# Design review of a minibinder against a DUF4275 family protein

The target was a DUF4275 family protein from Gammaproteobacteria.

Target sequence: MQNDYEIGPGTILKVFSVEETAEIEKSWMNIFCKNKQGFNTKAYKWQIFSGGGYPSVDGDAAREEYKMQSAEKFVMLPNDGGNAVLTDCLPQACCLSDYYVFPLNMAWVMAFTHEEGWLGPYFAKHKNYNALNKDNLMQVKKAQQKAEAKKKGWI

Starting binder sequence: HTEEEYEAEDEQIVRNYEEHLPQYLTILRLALRALREEQMSEGARRENERRIDAELARRAAELQQVIDEYLEARREARRAQ

This is the structural model for those sequences.
Amino acid sequence: MQNDYEIGPGTILKVFSVEETAEIEKSWMNIFCKNKQGFNTKAYKWQIFSGGGYPSVDGDAAREEYKMQSAEKFVMLPNDGGNAVLTDCLPQACCLSDYYVFPLNMAWVMAFTHEEGWLGPYFAKHKNYNALNKDNLMQVKKAQQKAEAKKKGWI
Amino acid sequence: HTEEEYEAEDEQIVRNYEEHLPQYLTILRLALRALREEQMSEGARRENERRIDAELARRAAELQQVIDEYLEARREARRAQ
């Protein structure tokens, strides 16, 4: 699968359609952008975080939180109308200026900005992060067990 | 925290879960579809949708159990005070 975003490490499992990307964007905004009045989230979704509409940490604190995260799969959602992608490793590189990374259950989001060094990046947790992150870790363990069983020919 | 404050927090955790679940299942469905090839017969597509629905139900039940255990741990912490 072609990696036009230069996203890595890991493998792009899917480039979502325009319609699928719109569904993902809507679901993400329903979680993190409920209080968007007064913020220009149409131009940059991360303004919900920079404007204080949803709690987040920024800069190096955000990077420290991000690198500790573990999940089975991740969505990368571009800010500027590109198609979202499904990937299997936490992204460490991407050529886009503004984009969002989150696990399938949206326990958290990392918002990468073109304004790093001044505004962002932003790391935000869902209100039920503790339970959702536990679910993410459980799904990682299940996937590892399934992969090992398949490797040994048990399934 | 008073008992009323703890109960209000638990209710908010449940409301957050209820609001979150449809959004999560939307994304999960799209991800599960992405793991199959696009060129499928209609019969194979319908069977795959049934498998996806079953997996969504399993994942929802697992998350419900995690939420229930988290709420129980909160109750036990209050009883130990």
């Amino acid at each position: 699968m072609q990696n036009d975003y230069e996203i890595g490490p890991g493998t792009i499992l899917k480039v979502f359609s325009v319609e699928e990307t719109a569904e993902i964007e809507k679901s993400w905004m329903n979680i993190f952008c409920k209080n968007k009045q007064g913020f220009n989230t149409k131009a940059y979704k991360w303004q919900i975080f920079s404007g204080g509409g949803y709690p987040s940490v920024d800069g190096d604190a955000a990077r420290e939180e991000y690198k500790m995260q573990s999940a089975e799969k991740f969505v990368m959602l571009p800010n500027d109308g590109g198609n979202a992608v499904l990937t299997d490793c936490l992204p460490q590189a991407c050529c886009l200026s503004d984009y969002y990374v989150f696990p399938l259950n949206m326990a958290w989001v990392m918002a990468f900005t073109h304004e790093e060094g001044w505004l962002g990046p932003y790391f935000a947790k869902h209100k039920n992060y503790n339970a959702l992150n536990k679910d993410n870790l459980m799904q990682v363990k299940k996937a590892q067990q399934k992969a090992e069983a398949k490797k040994k020919g048990w399934i | 925290h008073t008992e009323e404050e703890y109960e209000a927090e638990d209710e908010q955790i449940v409301r957050n879960y209820e609001e979150h679940l449809p959004q999560y299942l939307t994304i999960l469905r799209l991800a599960l579809r992405a793991l199959r090839e696009e060129q499928m017969s209609e019969g194979a597509r319908r069977e795959n949708e049934r498998r996806i629905d079953a997996e969504l139900a399993r994942r929802a039940a697992e998350l419900q159990q995690v939420i229930d255990e988290y709420l129980e741990a909160r109750r036990e912490a209050r009883r130990a005070q």

All structures and outcomes described here are computed predictions that have not been verified by measurement.

## The middle of helix 1 and the face of helix 2

Following Gln23→His in round 1, the target was predicted to be bound about as well as by the starting design, which remained the baseline. In the binder's first helix, Gln23 had rested against the target's Ser27, Asn30 and Ile31, hydrogen bonding to the serine and asparagine. Histidine kept the packing without those bonds, suggesting that they added little, perhaps because water could satisfy the same groups.

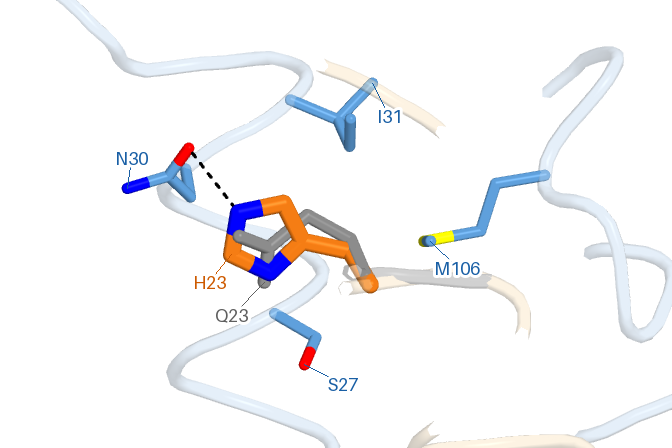
Gln23→His, with the old side chain in gray, the new one in orange, and the target's Ser27, Asn30, Ile31 and Met106 in blue. Here and below, any dashes link polar atoms that lie close in one sampled model; the text goes by what most predictions agree on, which may be fewer bonds.

Round 2 tried Tyr24→Pro, which was flagged as probably binding far more loosely than the baseline. The tyrosine had lain against the target's Leu104 and Asn105, whereas the variant could not be placed reliably on the target. Proline lacks the backbone hydrogen that a helix needs, so either a distorted helix 1 or the missing aromatic ring could have been responsible. Tyr24 stayed.

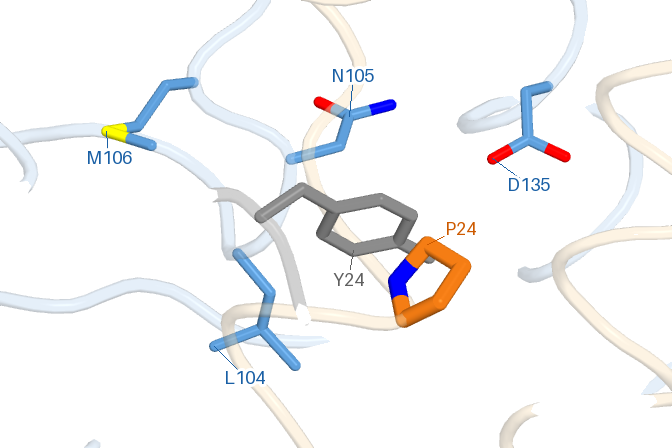
Tyr24→Pro, overlaid on the earlier design's pose, beside the target's Leu104, Asn105, Met106 and Asp135.

The modelled interface after round 3, which combined Glu19→Gln, Leu30→Pro and Leu63→Phe, was far less stable than the baseline's. On helix 1, Glu19 had formed a salt bridge with the target's Lys34, and Leu30 had touched the target's Glu20 and Ile24. On helix 2, Leu63 had met the target's Leu132 and Asp135. No dependable arrangement emerged for the variant, and it was dropped. A proline within a helix was again a natural suspect, but its effect could not be separated from the lost charge or the added bulk.

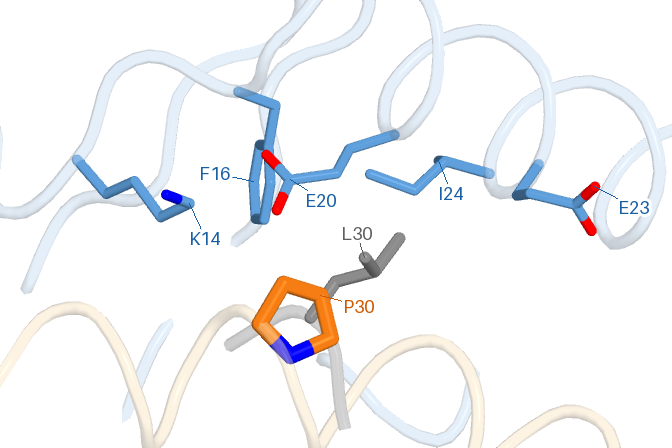
Leu30→Pro with the target's Lys14, Phe16, Glu20, Glu23 and Ile24.

Under Thr26→Ser, Glu62→Val and Tyr70→Val in round 4, the interface was predicted to become weaker, and the baseline stood. Binder position 26 only grazed the target's Glu23 and Ser27 with either side chain. On helix 2, Glu62 had made a salt bridge to the target's Lys142, a hydrogen bond to its Gln139 and contact with its Met138, though close to its like-charged Asp135. Valine relieved that repulsion but hardly reached the surface. At binder position 70, valine met the target's Ala131 in place of Asn130. The lost polar contacts and valine's modest preference for helices were both plausible causes.

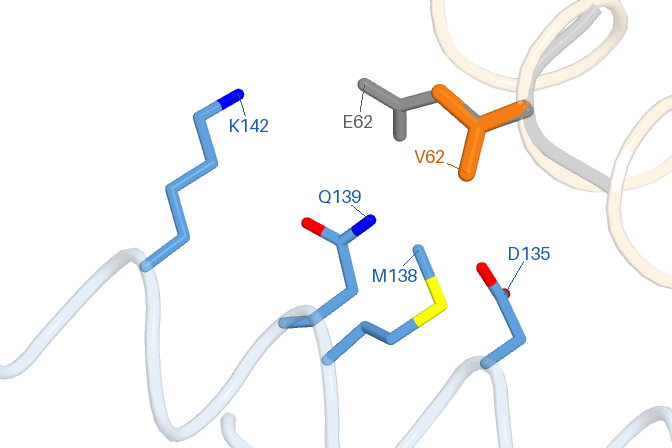
Glu62→Val with the target's Asp135, Met138, Gln139 and Lys142.

## Helix 1 and the target loop around Asn128

Following Glu11→Arg, Tyr17→Phe and Gln23→His in round 5, the target was predicted to be bound better, and all three mutations entered the baseline. Binder position 11 had no lasting contact with the target before or after, and position 17 only brushed the target's Asn128 with either ring. His23 again lay against the target's Ser27, Asn30 and Ile31 without glutamine's hydrogen bonds. The contacts did not explain the gain. Since Gln23→His alone had been neutral, the benefit probably involved at least one of the other mutations.

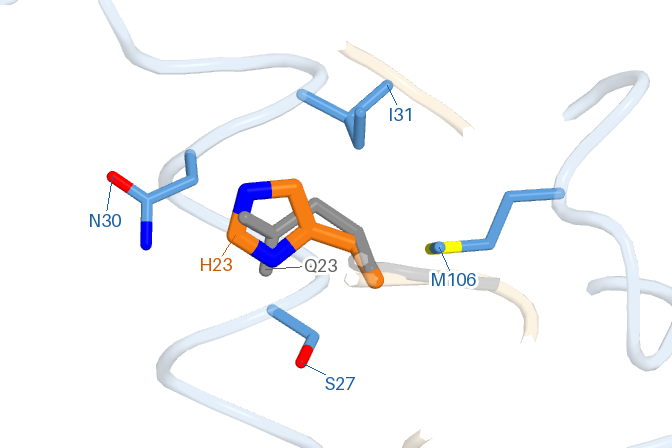
Gln23→His with the target's Ser27, Asn30, Ile31 and Met106.

Asn16→Asp, in round 6, was flagged as a probably looser binder than the new baseline and was not kept. Asn16 had sat against the target's Lys127 and Asn128, with a hydrogen bond to the latter. Aspartate exchanged these contacts for a salt bridge to that lysine. The binder also lost His20's packing against the target's Asn105 and a hydrogen bond from Tyr70 to the target's Asn130. This loop seemed to suit a neutral amide, which can both donate and accept hydrogen bonds, better than a carboxylate.

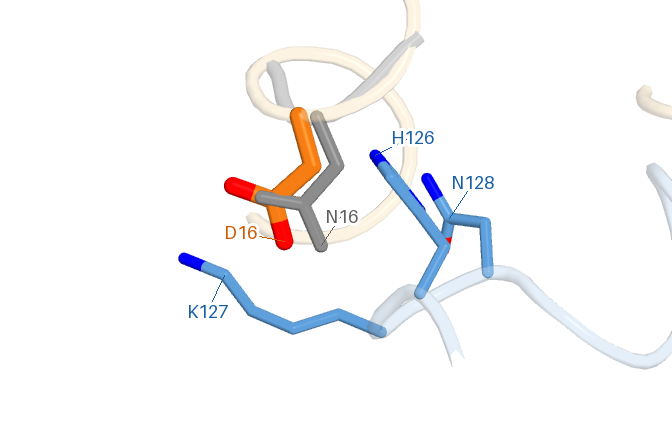
Asn16→Asp with the target's His126, Lys127 and Asn128.

The interface after Ile13→Leu in round 7 was computed to be less stable, so isoleucine stayed. Both residues hydrogen bonded through the backbone to the target's Asn128, and leucine added packing against it. However, the binder's Asn16 stopped packing against that same residue, and its Glu69 lost a salt bridge to the target's Lys134. The differently branched side chain may have shifted how the binder sat, offsetting the local gain.

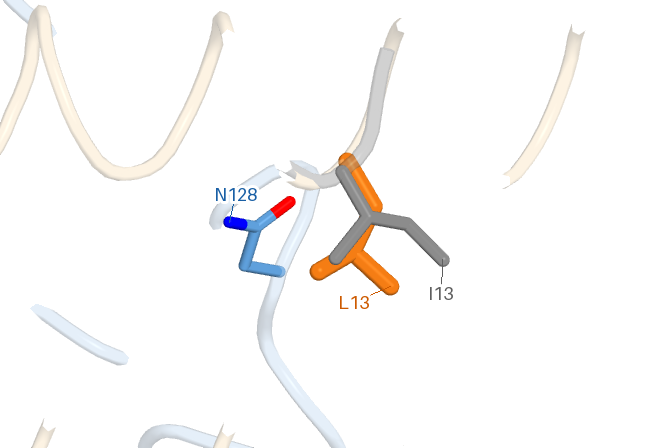
Ile13→Leu beside the target's Asn128.

## Contacts along the target's helices

Under His23→Phe, Leu63→Phe and Glu69→Ala in round 8, the interface was expected to become far weaker, and the set was discarded. Phe23 kept histidine's packing partners. Phe63 held the target's Leu132 but lost its Asp135, while Ala69 gave up the salt bridge to the target's Lys134.

Elsewhere, the binder's Asn16 lost both its hydrogen bond and its packing with the target's Asn128. The binder's His20 traded packing on the target's Asn105 for Met106 and gained a hydrogen bond to the target's His126, while the binder's Val66 reached the target's Asp135. These changes suggested an unfavorable repositioning, which could not be assigned to any one mutation.

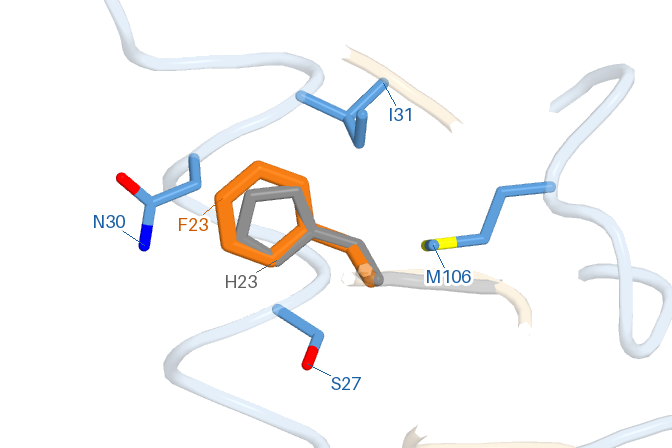
His23→Phe with the target's Ser27, Asn30, Ile31 and Met106.

Following His23→Ile, Thr26→Val and Leu63→Tyr in round 9, predicted binding was worse than for the baseline, which was retained. Ile23 touched the target's Ser27 and Ile31 but no longer its Asn30, and Val26 remained peripheral. Tyr63 kept the target's Leu132, lost its Asp135 and hydrogen bonded to its Asn128, while the binder's Asn16 lost its hold on that asparagine. Asn16 had suffered the same loss in round 8, hinting that an aromatic ring at binder position 63 disturbed the loop contact, although neither round isolated it.

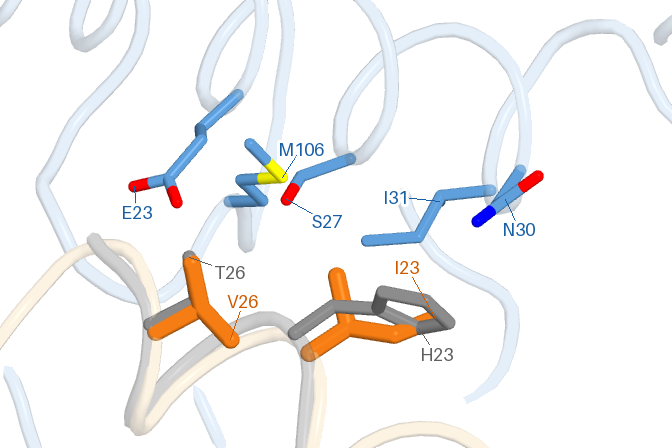
His23→Ile and Thr26→Val with the target's Glu23, Ser27, Asn30, Ile31 and Met106.

Round 10 tested His23→Leu alone, and its predicted binding was practically indistinguishable from the baseline's. Leucine covered the same target residues, Ser27, Asn30 and Ile31, although the binder's His20 lost contact with the last of them. With glutamine, histidine and leucine performing alike, binder position 23 appeared to have no need for a particular polar group. Histidine was retained.

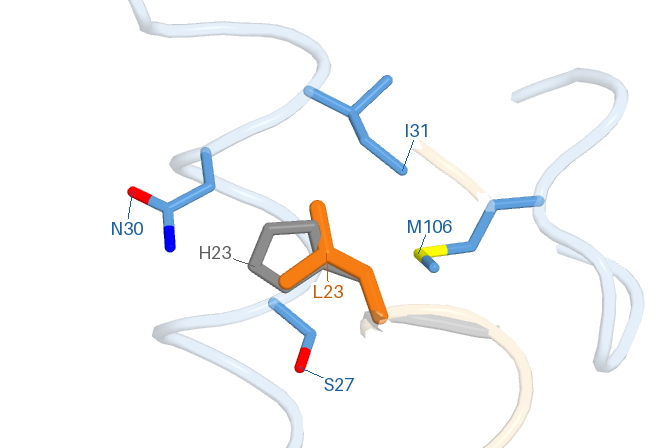
His23→Leu with the target's Ser27, Asn30, Ile31 and Met106.

The interface after Asn16→Glu, Arg59→Leu and Tyr70→Pro in round 11 was predicted to be far less stable, leaving the baseline unchanged. Asn16 had engaged the target's Lys127 and Asn128. Arg59 had formed a salt bridge with the target's Glu72 and both packed against and hydrogen bonded to its Gln139, as Tyr70 had with the target's Asn130. The variant had no trustworthy placement from which to read new contacts. Changing these polar groups while putting proline into helix 2 offered several possible causes.

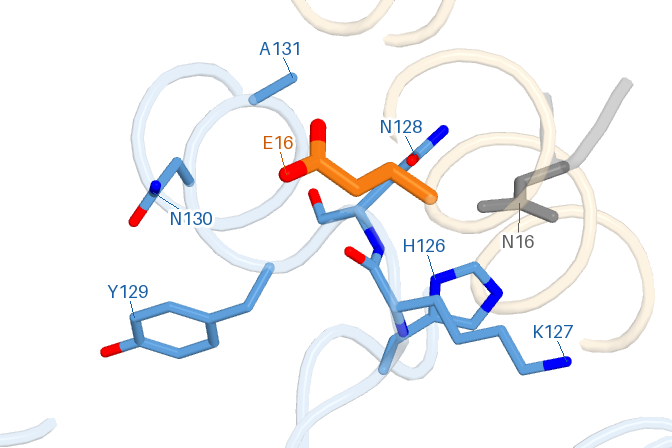
Asn16→Glu, overlaid on the earlier design's pose, with the target's residues His126 through Ala131.

Under Thr26→Gln in round 12, the modelled interface became neither stronger nor weaker, and threonine stayed. Despite its longer reach, glutamine only skimmed the target's Glu23 and Ser27, as threonine, serine and valine had. This helix 1 position probably lay too near the edge of the interface to contribute much.

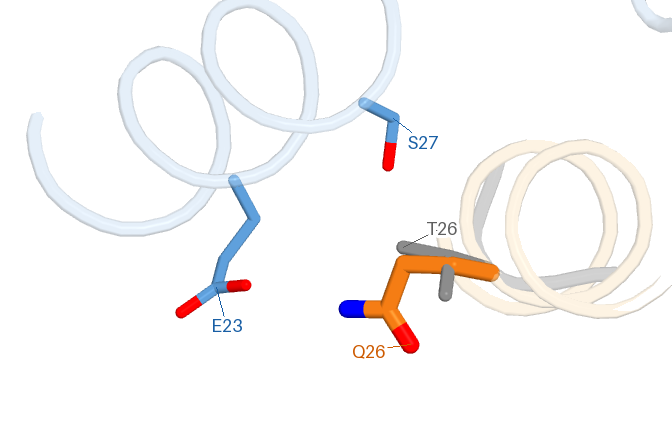
Thr26→Gln beside the target's Glu23 and Ser27.

## The center of the interface and its surroundings

Following His20→Leu in round 13, the target was expected to be bound about as well as by the baseline, which kept histidine. His20 had nestled among the target's Ile31, Asn105, His126 and Leu132, hydrogen bonding to the backbone of that asparagine. Leucine lost the target's Asn105, kept the others and added its Met106, so nonpolar packing may have compensated for the missing bond. The binder's His23 also gained a hydrogen bond to the target's Ser27. Meanwhile the binder's Asn16 lost its packing on the target's Asn128 but kept the hydrogen bond, suggesting that this packing was not decisive alone.

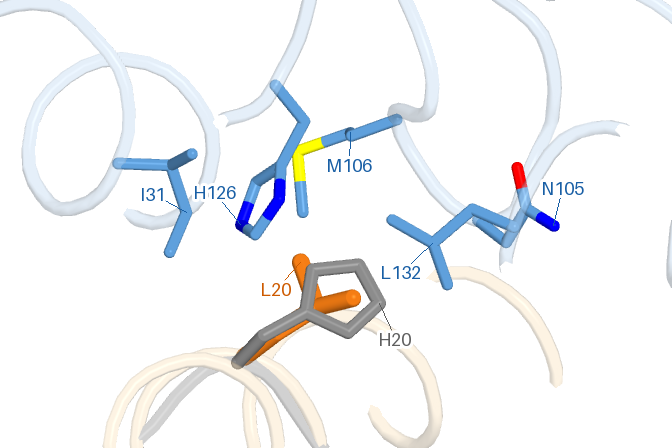
His20→Leu among the target's Ile31, Asn105, Met106, His126 and Leu132.

Round 14 combined Asn16→Asp, Phe17→Tyr and Glu18→Gln, and was flagged as probably looser in binding than the baseline. Asp16 rested on the target's Lys127 but no longer held its Asn128. Tyr17 remained a glancing contact, binder position 18 had no steady partner either way, and the binder's Tyr70 came away from the target's Asn130. Asn16→Asp had been unfavorable alone and could account for the result, leaving the value of Phe17 unsettled. None of these mutations was kept.

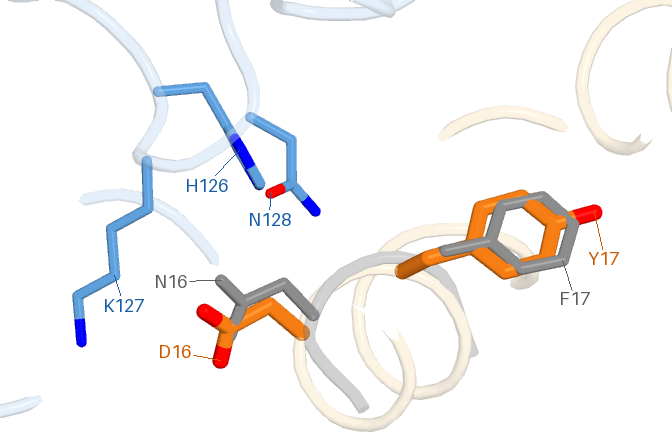
Asn16→Asp and Phe17→Tyr with the target's His126, Lys127 and Asn128.

The computed interface after His20→Asn, Ile27→Phe and Arg59→Met in round 15 was far less stable, and the baseline held. The binder's Ile27 had fitted against the target's Ile24, Ser27, Leu104 and Met106, a largely nonpolar patch that phenylalanine might have crowded. Asparagine offered less surface to fill His20's site, and methionine could not reproduce Arg59's salt bridge to the target's Glu72. With no convincing bound arrangement for the variant, these explanations remained conjectures.

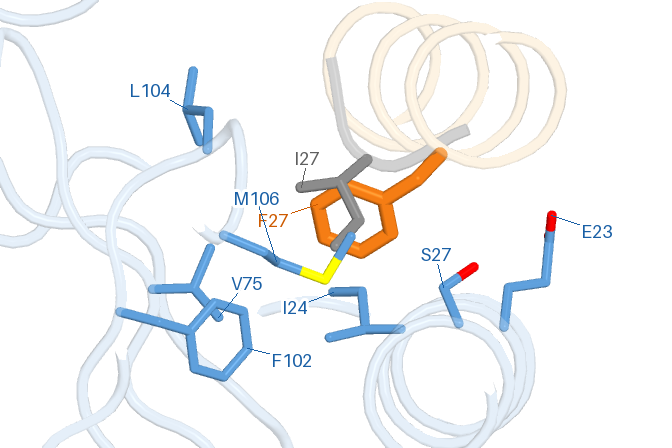
Ile27→Phe, overlaid on the earlier design's pose, with target residues including Ile24, Ser27, Phe102, Leu104 and Met106.

Under Asn48→Ala in round 16, the interface was predicted to become far stronger, and the mutation joined the baseline. Neither residue at this helix 2 position made steady contact with the target, so contacts did not explain the change. Alanine favors helices much more than asparagine does, and it may have steadied the fold that presents the binding face.

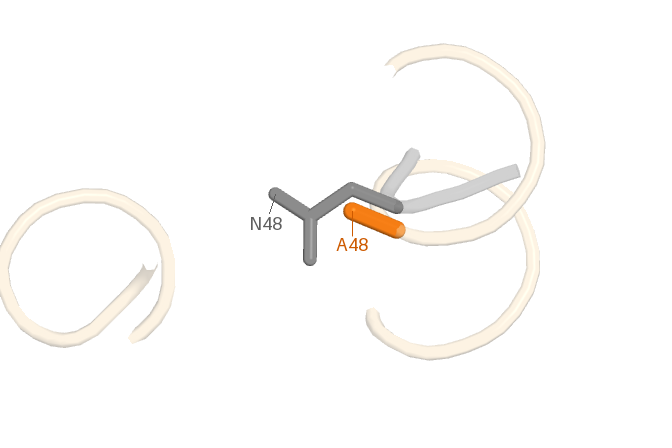
Asn48→Ala, with no target residue near enough to be drawn.

## The interface as a whole

The best design came from round 16 and carried Glu11→Arg, Tyr17→Phe, Gln23→His and Asn48→Ala. It was predicted to bind far better than the start, through a confidently modelled interface with largely the same contacts.

Final binder sequence: HTEEEYEAEDRQIVRNFEEHLPHYLTILRLALRALREEQMSEGARREAERRIDAELARRAAELQQVIDEYLEARREARRAQ

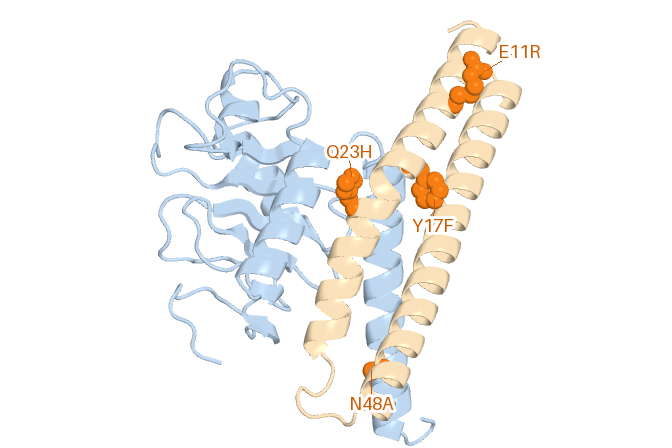
The whole final complex, with the target in pale blue, the binder in pale orange and the side chains that differ from the start as orange spheres.

On binder helix 1, the predictions favored Ile13 and the neutral amide of Asn16 beside the target's Asn128. They accepted histidine or leucine at binder position 20, and glutamine, histidine or leucine at 23. The binder's Tyr24, Ile27, Leu30 and Ala31 supplied mostly nonpolar packing around the target's Ile24, Leu86, Leu104 and Met106, while its Glu19 paired with the target's Lys34.

On helix 2, the favored design placed Arg59, Glu62 and Glu69 opposite the complementary charges of the target's Glu72, Lys142 and Lys134. The binder's aliphatic Leu63 and Val66 lay between them, and its Tyr70 hydrogen bonded to the target's Asn130. None of these was mutated alone, so their individual importance remained uncertain.

The predictions argued against aspartate at binder position 16, leucine at 13 and proline within the helices. More tentatively, they disfavored aromatic rings at 27 or 63 and removal of helix 2's interface charges. They favored preserving the binding face while exploring positions away from it, above all with a helix-forming alanine at binder position 48.